Interviewer: The target is bacterial 6-phosphogluconolactonase, possibly just one domain of it.

Its sequence is MVFHPNEQYAYCVNELNSSVDVWELKDPHGNIECVQTLDMMPENFSDTRWAADIHITPDGRHLYACDRTASLITVFSVSEDGSVLSKEGFQPTETQPRGFNVDHSGNI

The starting minibinder is MRLEDMNFNDLVERVREYEMPVGGLYAAKRIRRYEDGGKIRYDLDLAAYDVNNPDRPVIAIEVPGLSKYAAVITLKVFLEEFERRLQ

Here is the predicted structure of the unmutated complex.
């Protein structure tokens, strides 16, 4: 689970179905509401789903989720206020990260 | 008590109560509180299991270095997902 830099939204992966939930943080008491759920997998993915990791960029504009079975990183764009995710594409997983240079074609 | 009215200690106690199976599900938690650079930090490891398939959690949340506010949010997200599966 990761927090948007604006501290108004949080993002959580569901390990068994590889979906991403968007939680609205209803200030000031830390109340929450799920406002979006997205499938992180490629269309027609038929193998075992096992989401593992999620990360957000420091500027809050991109979110990355990983599934252990697919060996892919799903790239989401994040709306300006953090409220909406859009699936942009996929990147192959690597054993060592190469720092985050996100391009708009979905490459890391 | 509703989750929205619960403080950190109330939420931790609710998770502890679910460490005994309810509706075929049980929780596990590991919560560490420590000081780092003069600030209080929390590491939260939260999981839920199906009693019939304990090798693979139905919920897993592992978040290090949280503020108390972020730890409260994380506990609420976990409990919302856990309690939704009991319905």
């Amino acid at each position: 689970m990761v927090f948007h830099p604006n501290e108004q939204y949080a993002y959580c992966v569901n390990e068994l179905n590889s979906s991403v939930d968007v939680w609205e943080l209803k200030d000031p008491h830390g109340n929450i509401e799920c406002v979006q759920t997205l499938d992180m997998m490629p269309e027609n993915f038929s193998d075992t789903r096992w989401a593992a990791d999620i990360h957000i960029t420091p500027d809050g504009r991109h979110l990355y989720a990983c599934d252990r079975t697919a060996s892919l990183i799903t790239v989401f764009s994040v709306s300006e206020d953090g409220s909406v995710l859009s699936k942009e594409g996929f990147q192959p997983t690597e054993t060592q990260p190469r720092g985050f240079n996100v391009d708009h074609s979905g490459n890391i | 008590m509703r989750l929205e009215d619960m403080n950190f200690n109330d939420l931790v106690e609710r998770v502890r109560e679910y460490e005994m199976p309810v509706g075929g599900l049980y929780a596990a938690k590991r919560i560490r509180r420590y000081e780092d650079g003069g600030k209080i930090r929390y590491d939260l490891d939260l999981a839920a299991y199906d009693v019939n398939n304990p090798d693979r959690p139905v919920i897993a949340i592992e978040v290090p270095g949280l503020s108390k506010y972020a730890a409260v949010i994380t506990l609420k997200v976990f409990l919302e997902e856990f309690e939704r599966r009991l319905q």

Where do they meet?

Designer: The site combines hydrophobic target residues, including Met1, Phe3, Trp23 and Ile32, with loops around Leu16, Gly30 and Arg49. The binder approaches mainly with its second helix and third strand. Every structure and outcome here is computed, and none is measured. Each variant is compared with the baseline, the best design so far.

Interviewer: What does Ala70Val do in the binder's second helix?

Designer: It is predicted to be very damaging. Alanine rests against target Phe3, whereas valine leaves no reliable binding pose. Valine branches right beside the backbone, which may fit this helical position poorly.

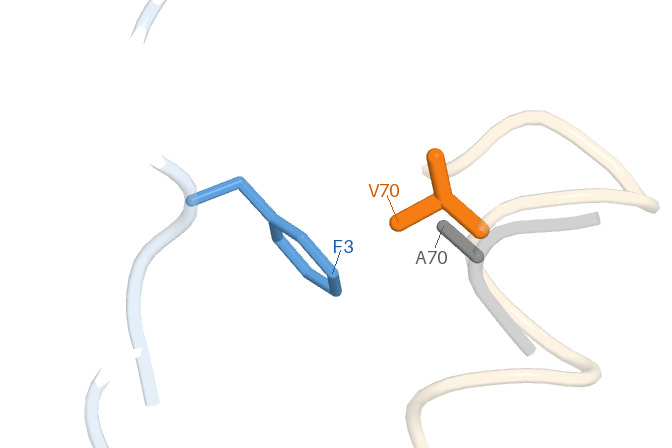
Ala70Val beside target Phe3, with the old side chain gray, the new one orange and the target blue. Throughout, dashed lines are the polar contacts of just the one model drawn; the text follows the consensus of the predictions, so the two can differ.

Interviewer: And Arg56Asn, in a binder loop?

Designer: That is expected to hurt badly. Arginine lies against target Leu16 and hydrogen-bonds to the backbone of target Arg49. The variant cannot be placed confidently, perhaps because asparagine is too short to do both jobs.

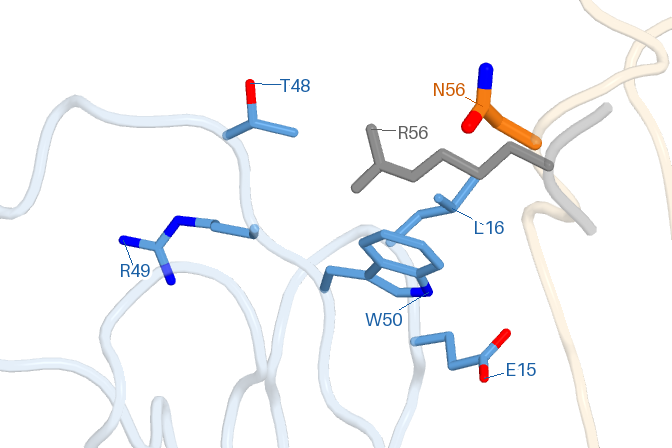
Arg56Asn with target Leu16, Arg49 and Trp50.

Interviewer: What about Lys76Arg, in the helix?

Designer: The mutation is predicted to be severely damaging. Lysine contacts target Gly30 and Ile32 and hydrogen-bonds to the backbone at His29 and Gly30. Arginine keeps the charge but yields no dependable pose, suggesting that its broad tip suits this loop poorly.

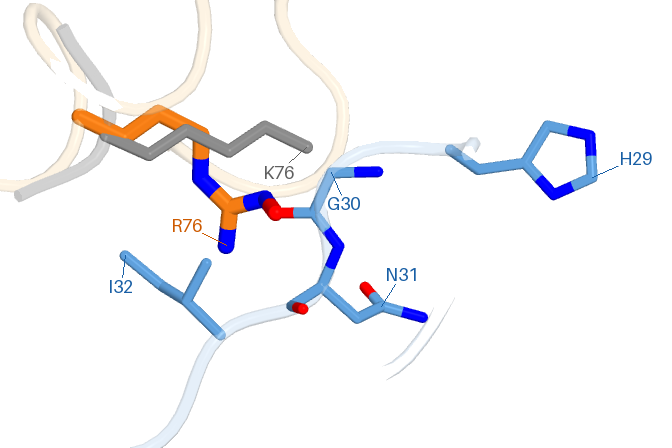
Lys76Arg with target His29, Gly30, Asn31 and Ile32.

Interviewer: How does Tyr69Arg fare, earlier in that helix?

Designer: It is predicted to be tolerated, with no gain, so tyrosine stays. The ring's contact with target Gly30 gives way to glancing contacts with Glu7, Leu25 and Pro28, and binder Ile73 loses target Ile32. The contacts don't explain why this costs so little.

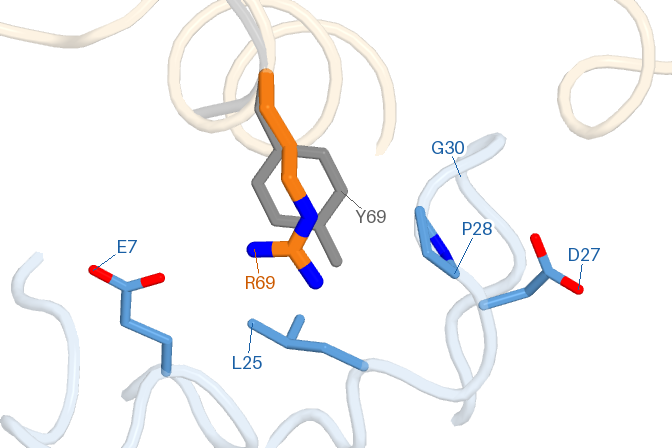
Tyr69Arg with target Glu7, Leu25, Pro28 and Gly30.

Interviewer: And Ile73Val, one turn along?

Designer: This is predicted to be strongly advantageous, and it becomes the baseline. Isoleucine meets target Phe3, Leu25, Gly30 and Ile32, and valine keeps all but Ile32. Binder Ile61 gains target Met1, while binder Lys76 loses its hydrogen bond to target Gly30. Trimming a carbon may let the surfaces settle together more comfortably.

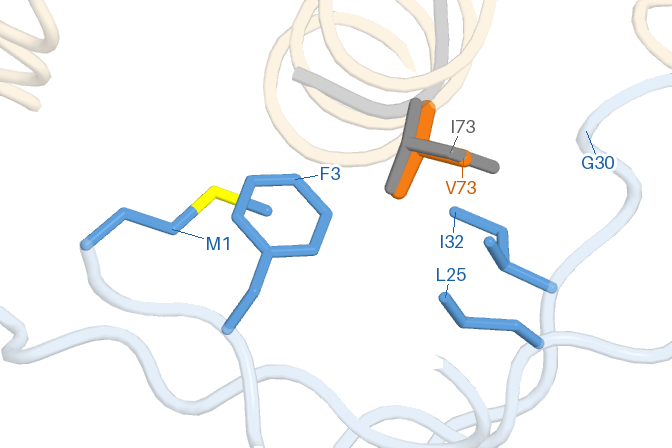
Ile73Val among target Met1, Phe3, Leu25, Gly30 and Ile32.

Interviewer: What happens next door with Thr74Ile?

Designer: It is expected to hurt greatly. Threonine sits against target Met1, and with isoleucine no convincing pose emerges. The added bulk or the lost hydroxyl could be responsible.

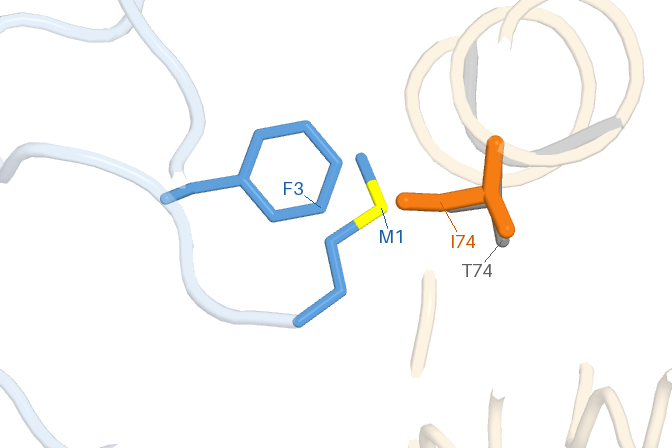
Thr74Ile laid onto the earlier design's pose, with target Met1 and Phe3.

Interviewer: And Met20Gln, in a binder loop?

Designer: Glutamine is predicted to be neutral, so the baseline stands. Neither side chain makes lasting contact with the target, which probably explains why added polarity matters little.

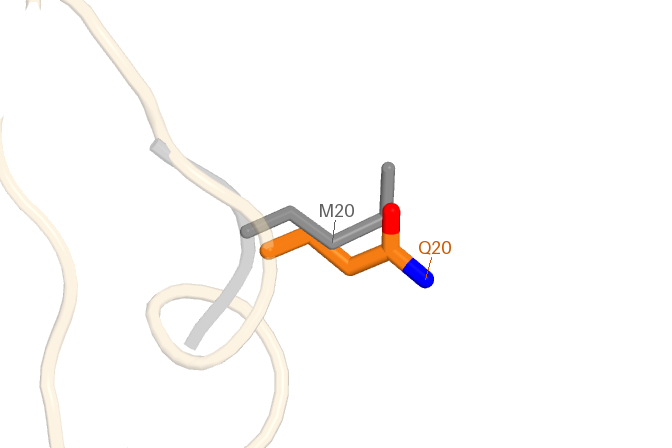
Met20Gln, with no target residue near enough to draw.

Interviewer: What about Val58Ile, on the third strand?

Designer: It is predicted to be tolerated without improving anything, and valine stays. Both residues lean on target Leu16, so the extra carbon seems to add little to an existing hydrophobic contact.

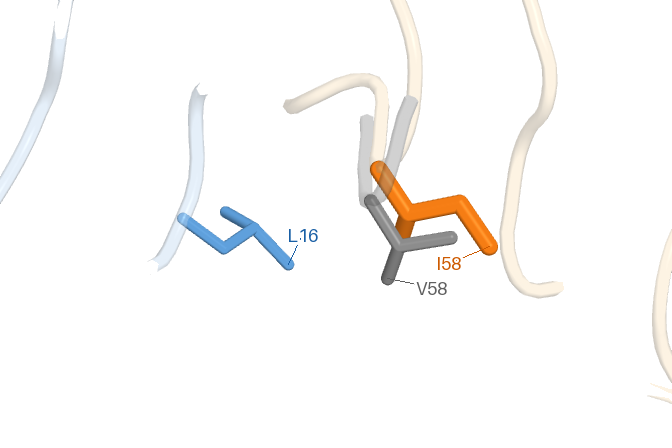
Val58Ile beside target Leu16.

Interviewer: Back in the helix, what does Val72Leu do?

Designer: Leucine is expected to hurt. Valine only grazes target His29 and Gly30, while leucine makes fuller contact with Gly30. That doesn't account for the setback, but it shows that more contact need not mean a better design.

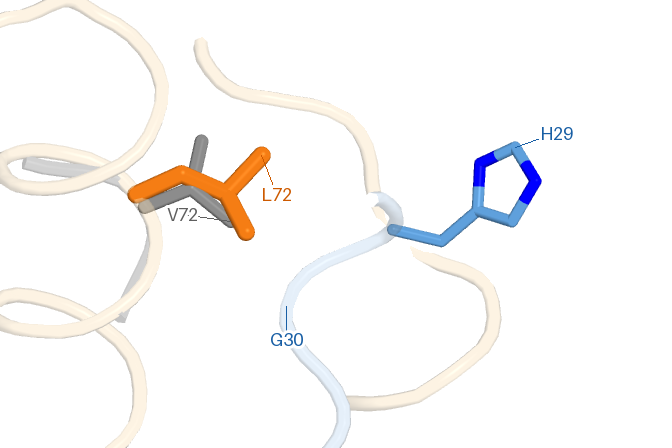
Val72Leu with target His29 and Gly30.

Interviewer: And Val77Leu, further along?

Designer: That is predicted to be highly damaging. Valine nestles among target Met1, Trp23 and Ile32, but the leucine variant has no trustworthy pose. Both are hydrophobic, so the likely problem is leucine's length or shape.

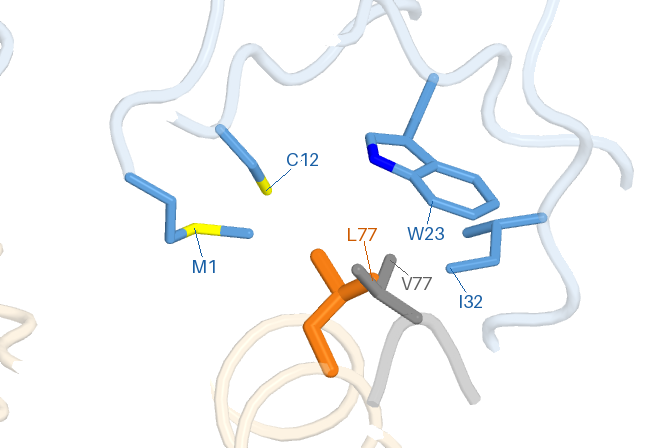
Val77Leu among target Met1, Cys12, Trp23 and Ile32.

Interviewer: How about Met20Thr?

Designer: It is expected to make no real difference, and methionine remains. This loop position has no persistent target contact with either residue, so the interface probably feels little of the change.

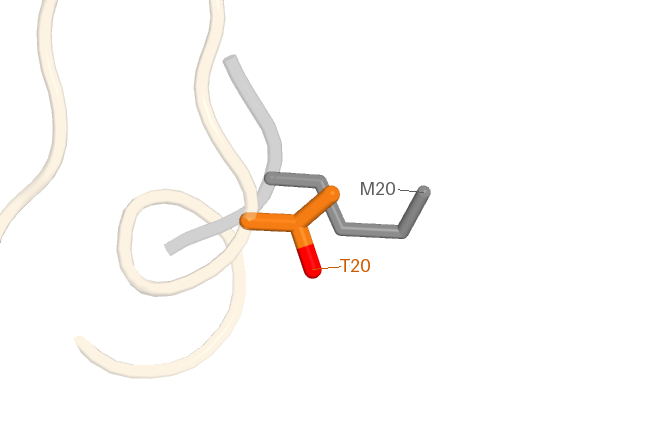
Met20Thr, with no target residue within drawing range.

Interviewer: What does Thr74Phe do?

Designer: The ring is predicted to be very damaging. Threonine's contact with target Met1 is replaced by an uncertain placement of the binder. Together with isoleucine, this suggests that larger hydrophobic residues fit poorly here, even beside a hydrophobic partner.

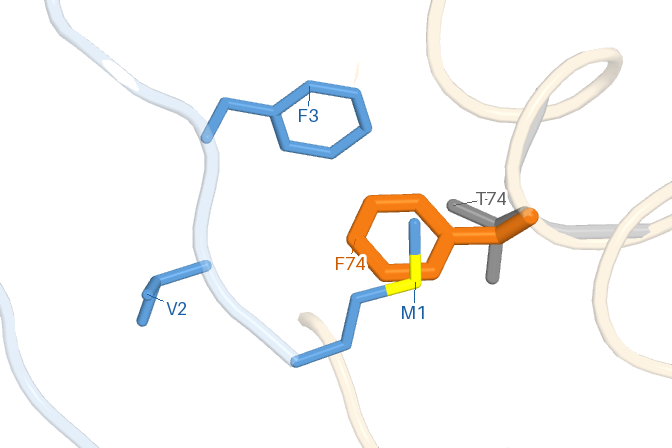
Thr74Phe laid onto the earlier design's pose, with target Met1, Val2 and Phe3.

Interviewer: And Val72Ser?

Designer: Serine is expected to hurt severely. No reliable pose remains, although valine merely brushes target His29 and Gly30. Such light contacts hardly explain the effect; valine may instead support the binder's own packing, in a way that neither polar serine nor longer leucine matches.

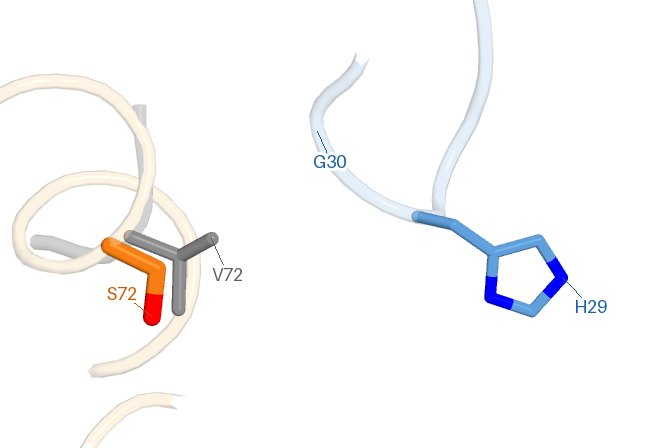
Val72Ser with target His29 and Gly30.

Interviewer: What about Ala70Leu?

Designer: It is predicted to be advantageous and joins Val73 in the baseline. Leucine keeps alanine's contact with target Phe3 and also reaches Glu7. Binder Leu66 now meets target Phe3, and binder Tyr69 gains target Leu25. Since valine fares badly here, albeit in an earlier baseline, shape may matter more than size: leucine branches farther from the backbone and generally suits helices better.

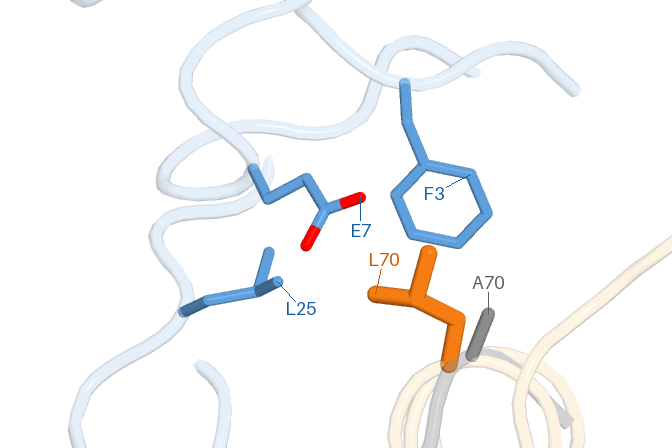
Ala70Leu with target Phe3, Glu7 and Leu25.

Interviewer: And its neighbor, Tyr69Thr?

Designer: That is predicted to be strongly damaging. In this baseline, tyrosine covers target Leu25, Pro28 and Gly30 and hydrogen-bonds to the backbone of Asp27. Threonine only skims Pro28. Arginine's earlier tolerance suggests that reach matters more than the ring itself, though the baselines differ.

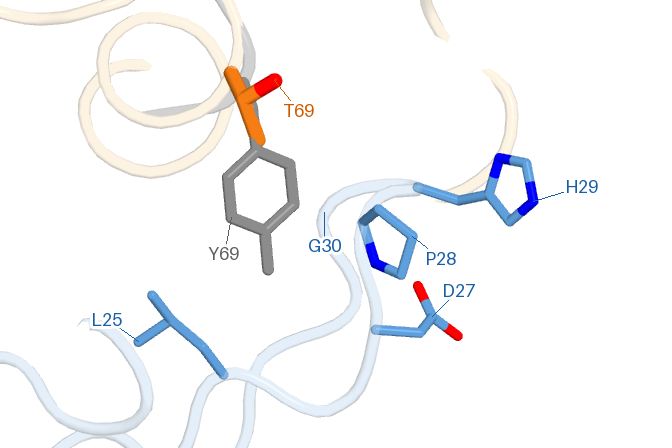
Tyr69Thr with target Leu25, Asp27, Pro28 and Gly30.

Interviewer: How does Ile61Val fare, on the third strand?

Designer: It is expected to hurt. Isoleucine spans target Met1 and Cys12, while valine retains only Met1, and binder Ala60 loses target Glu15. A salt bridge appears between binder Arg84 and target Asp21, but apparently doesn't repay the lost packing.

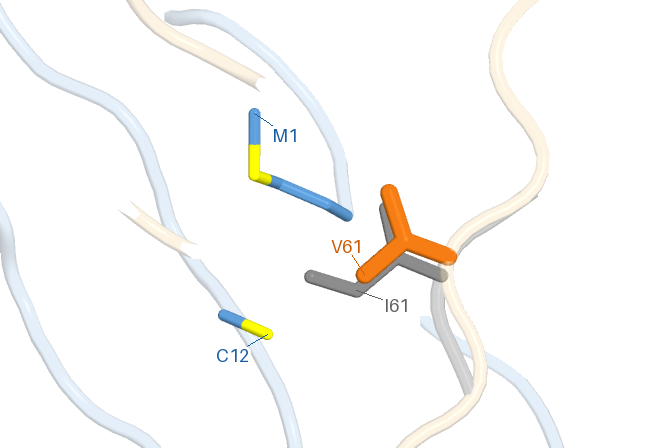
Ile61Val with target Met1 and Cys12.

Interviewer: And Leu66Val, on the same strand?

Designer: This mutation is expected to help, and it is carried forward. Leucine presses against target Phe3, which valine scarcely reaches. However, binder Val63 gains contact with that ring, and binder Glu62 forms a backbone-to-backbone hydrogen bond with target Met1. The shorter side chain may allow the strand to lie closer.

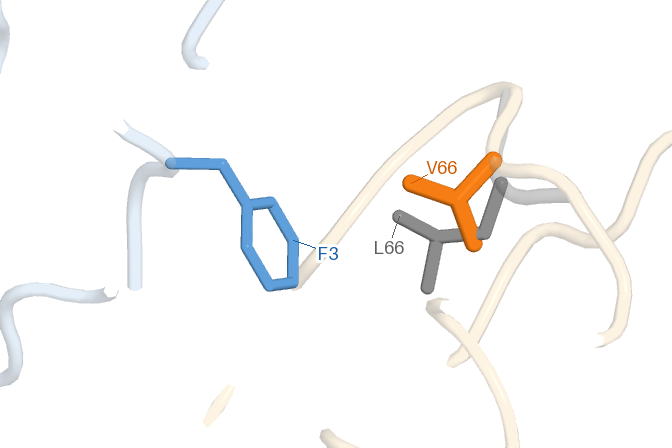
Leu66Val beside target Phe3.

Interviewer: Which design comes out best overall?

Designer: The one combining Ile73Val, Ala70Leu and Leu66Val. It is predicted to be far better than the start, with a confidently modelled interface.

Its sequence is MRLEDMNFNDLVERVREYEMPVGGLYAAKRIRRYEDGGKIRYDLDLAAYDVNNPDRPVIAIEVPGVSKYLAVVTLKVFLEEFERRLQ

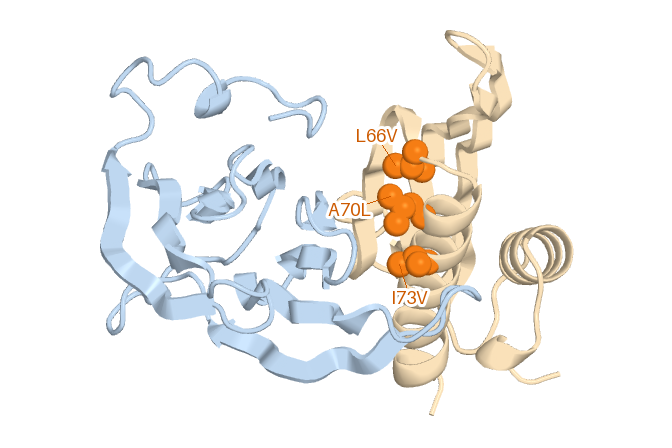
The final complex, with the target pale blue, the binder pale orange and the side chains changed from the start as orange spheres.

Interviewer: So what does this target want from a binder?

Designer: The predictions favor hydrophobic side chains of closely matched shape. On the binder's helix, that means Leu70 against target Phe3 and Glu7, compact Val73 against Leu25 and Gly30, and Val77 among Met1, Trp23 and Ile32. Small, polar Thr74 is preferred beside target Met1. On the binder's strand, they favor Ile61 reaching target Met1 and Cys12, valine or isoleucine at position 58 against target Leu16, and a short Val66, with binder Glu62 bonded to the target backbone.

Around that core, they favor long side chains that hydrogen-bond to the backbone of target loops: binder Arg56 to Arg49, Tyr69 to Asp27 and Lys76 to His29. They disfavor shortening binder positions 56, 61 or 69, enlarging 74 or 77, and placing valine at 70, arginine at 76, or leucine or serine at 72. Position 20, away from the interface, appears indifferent to the substitutions tried.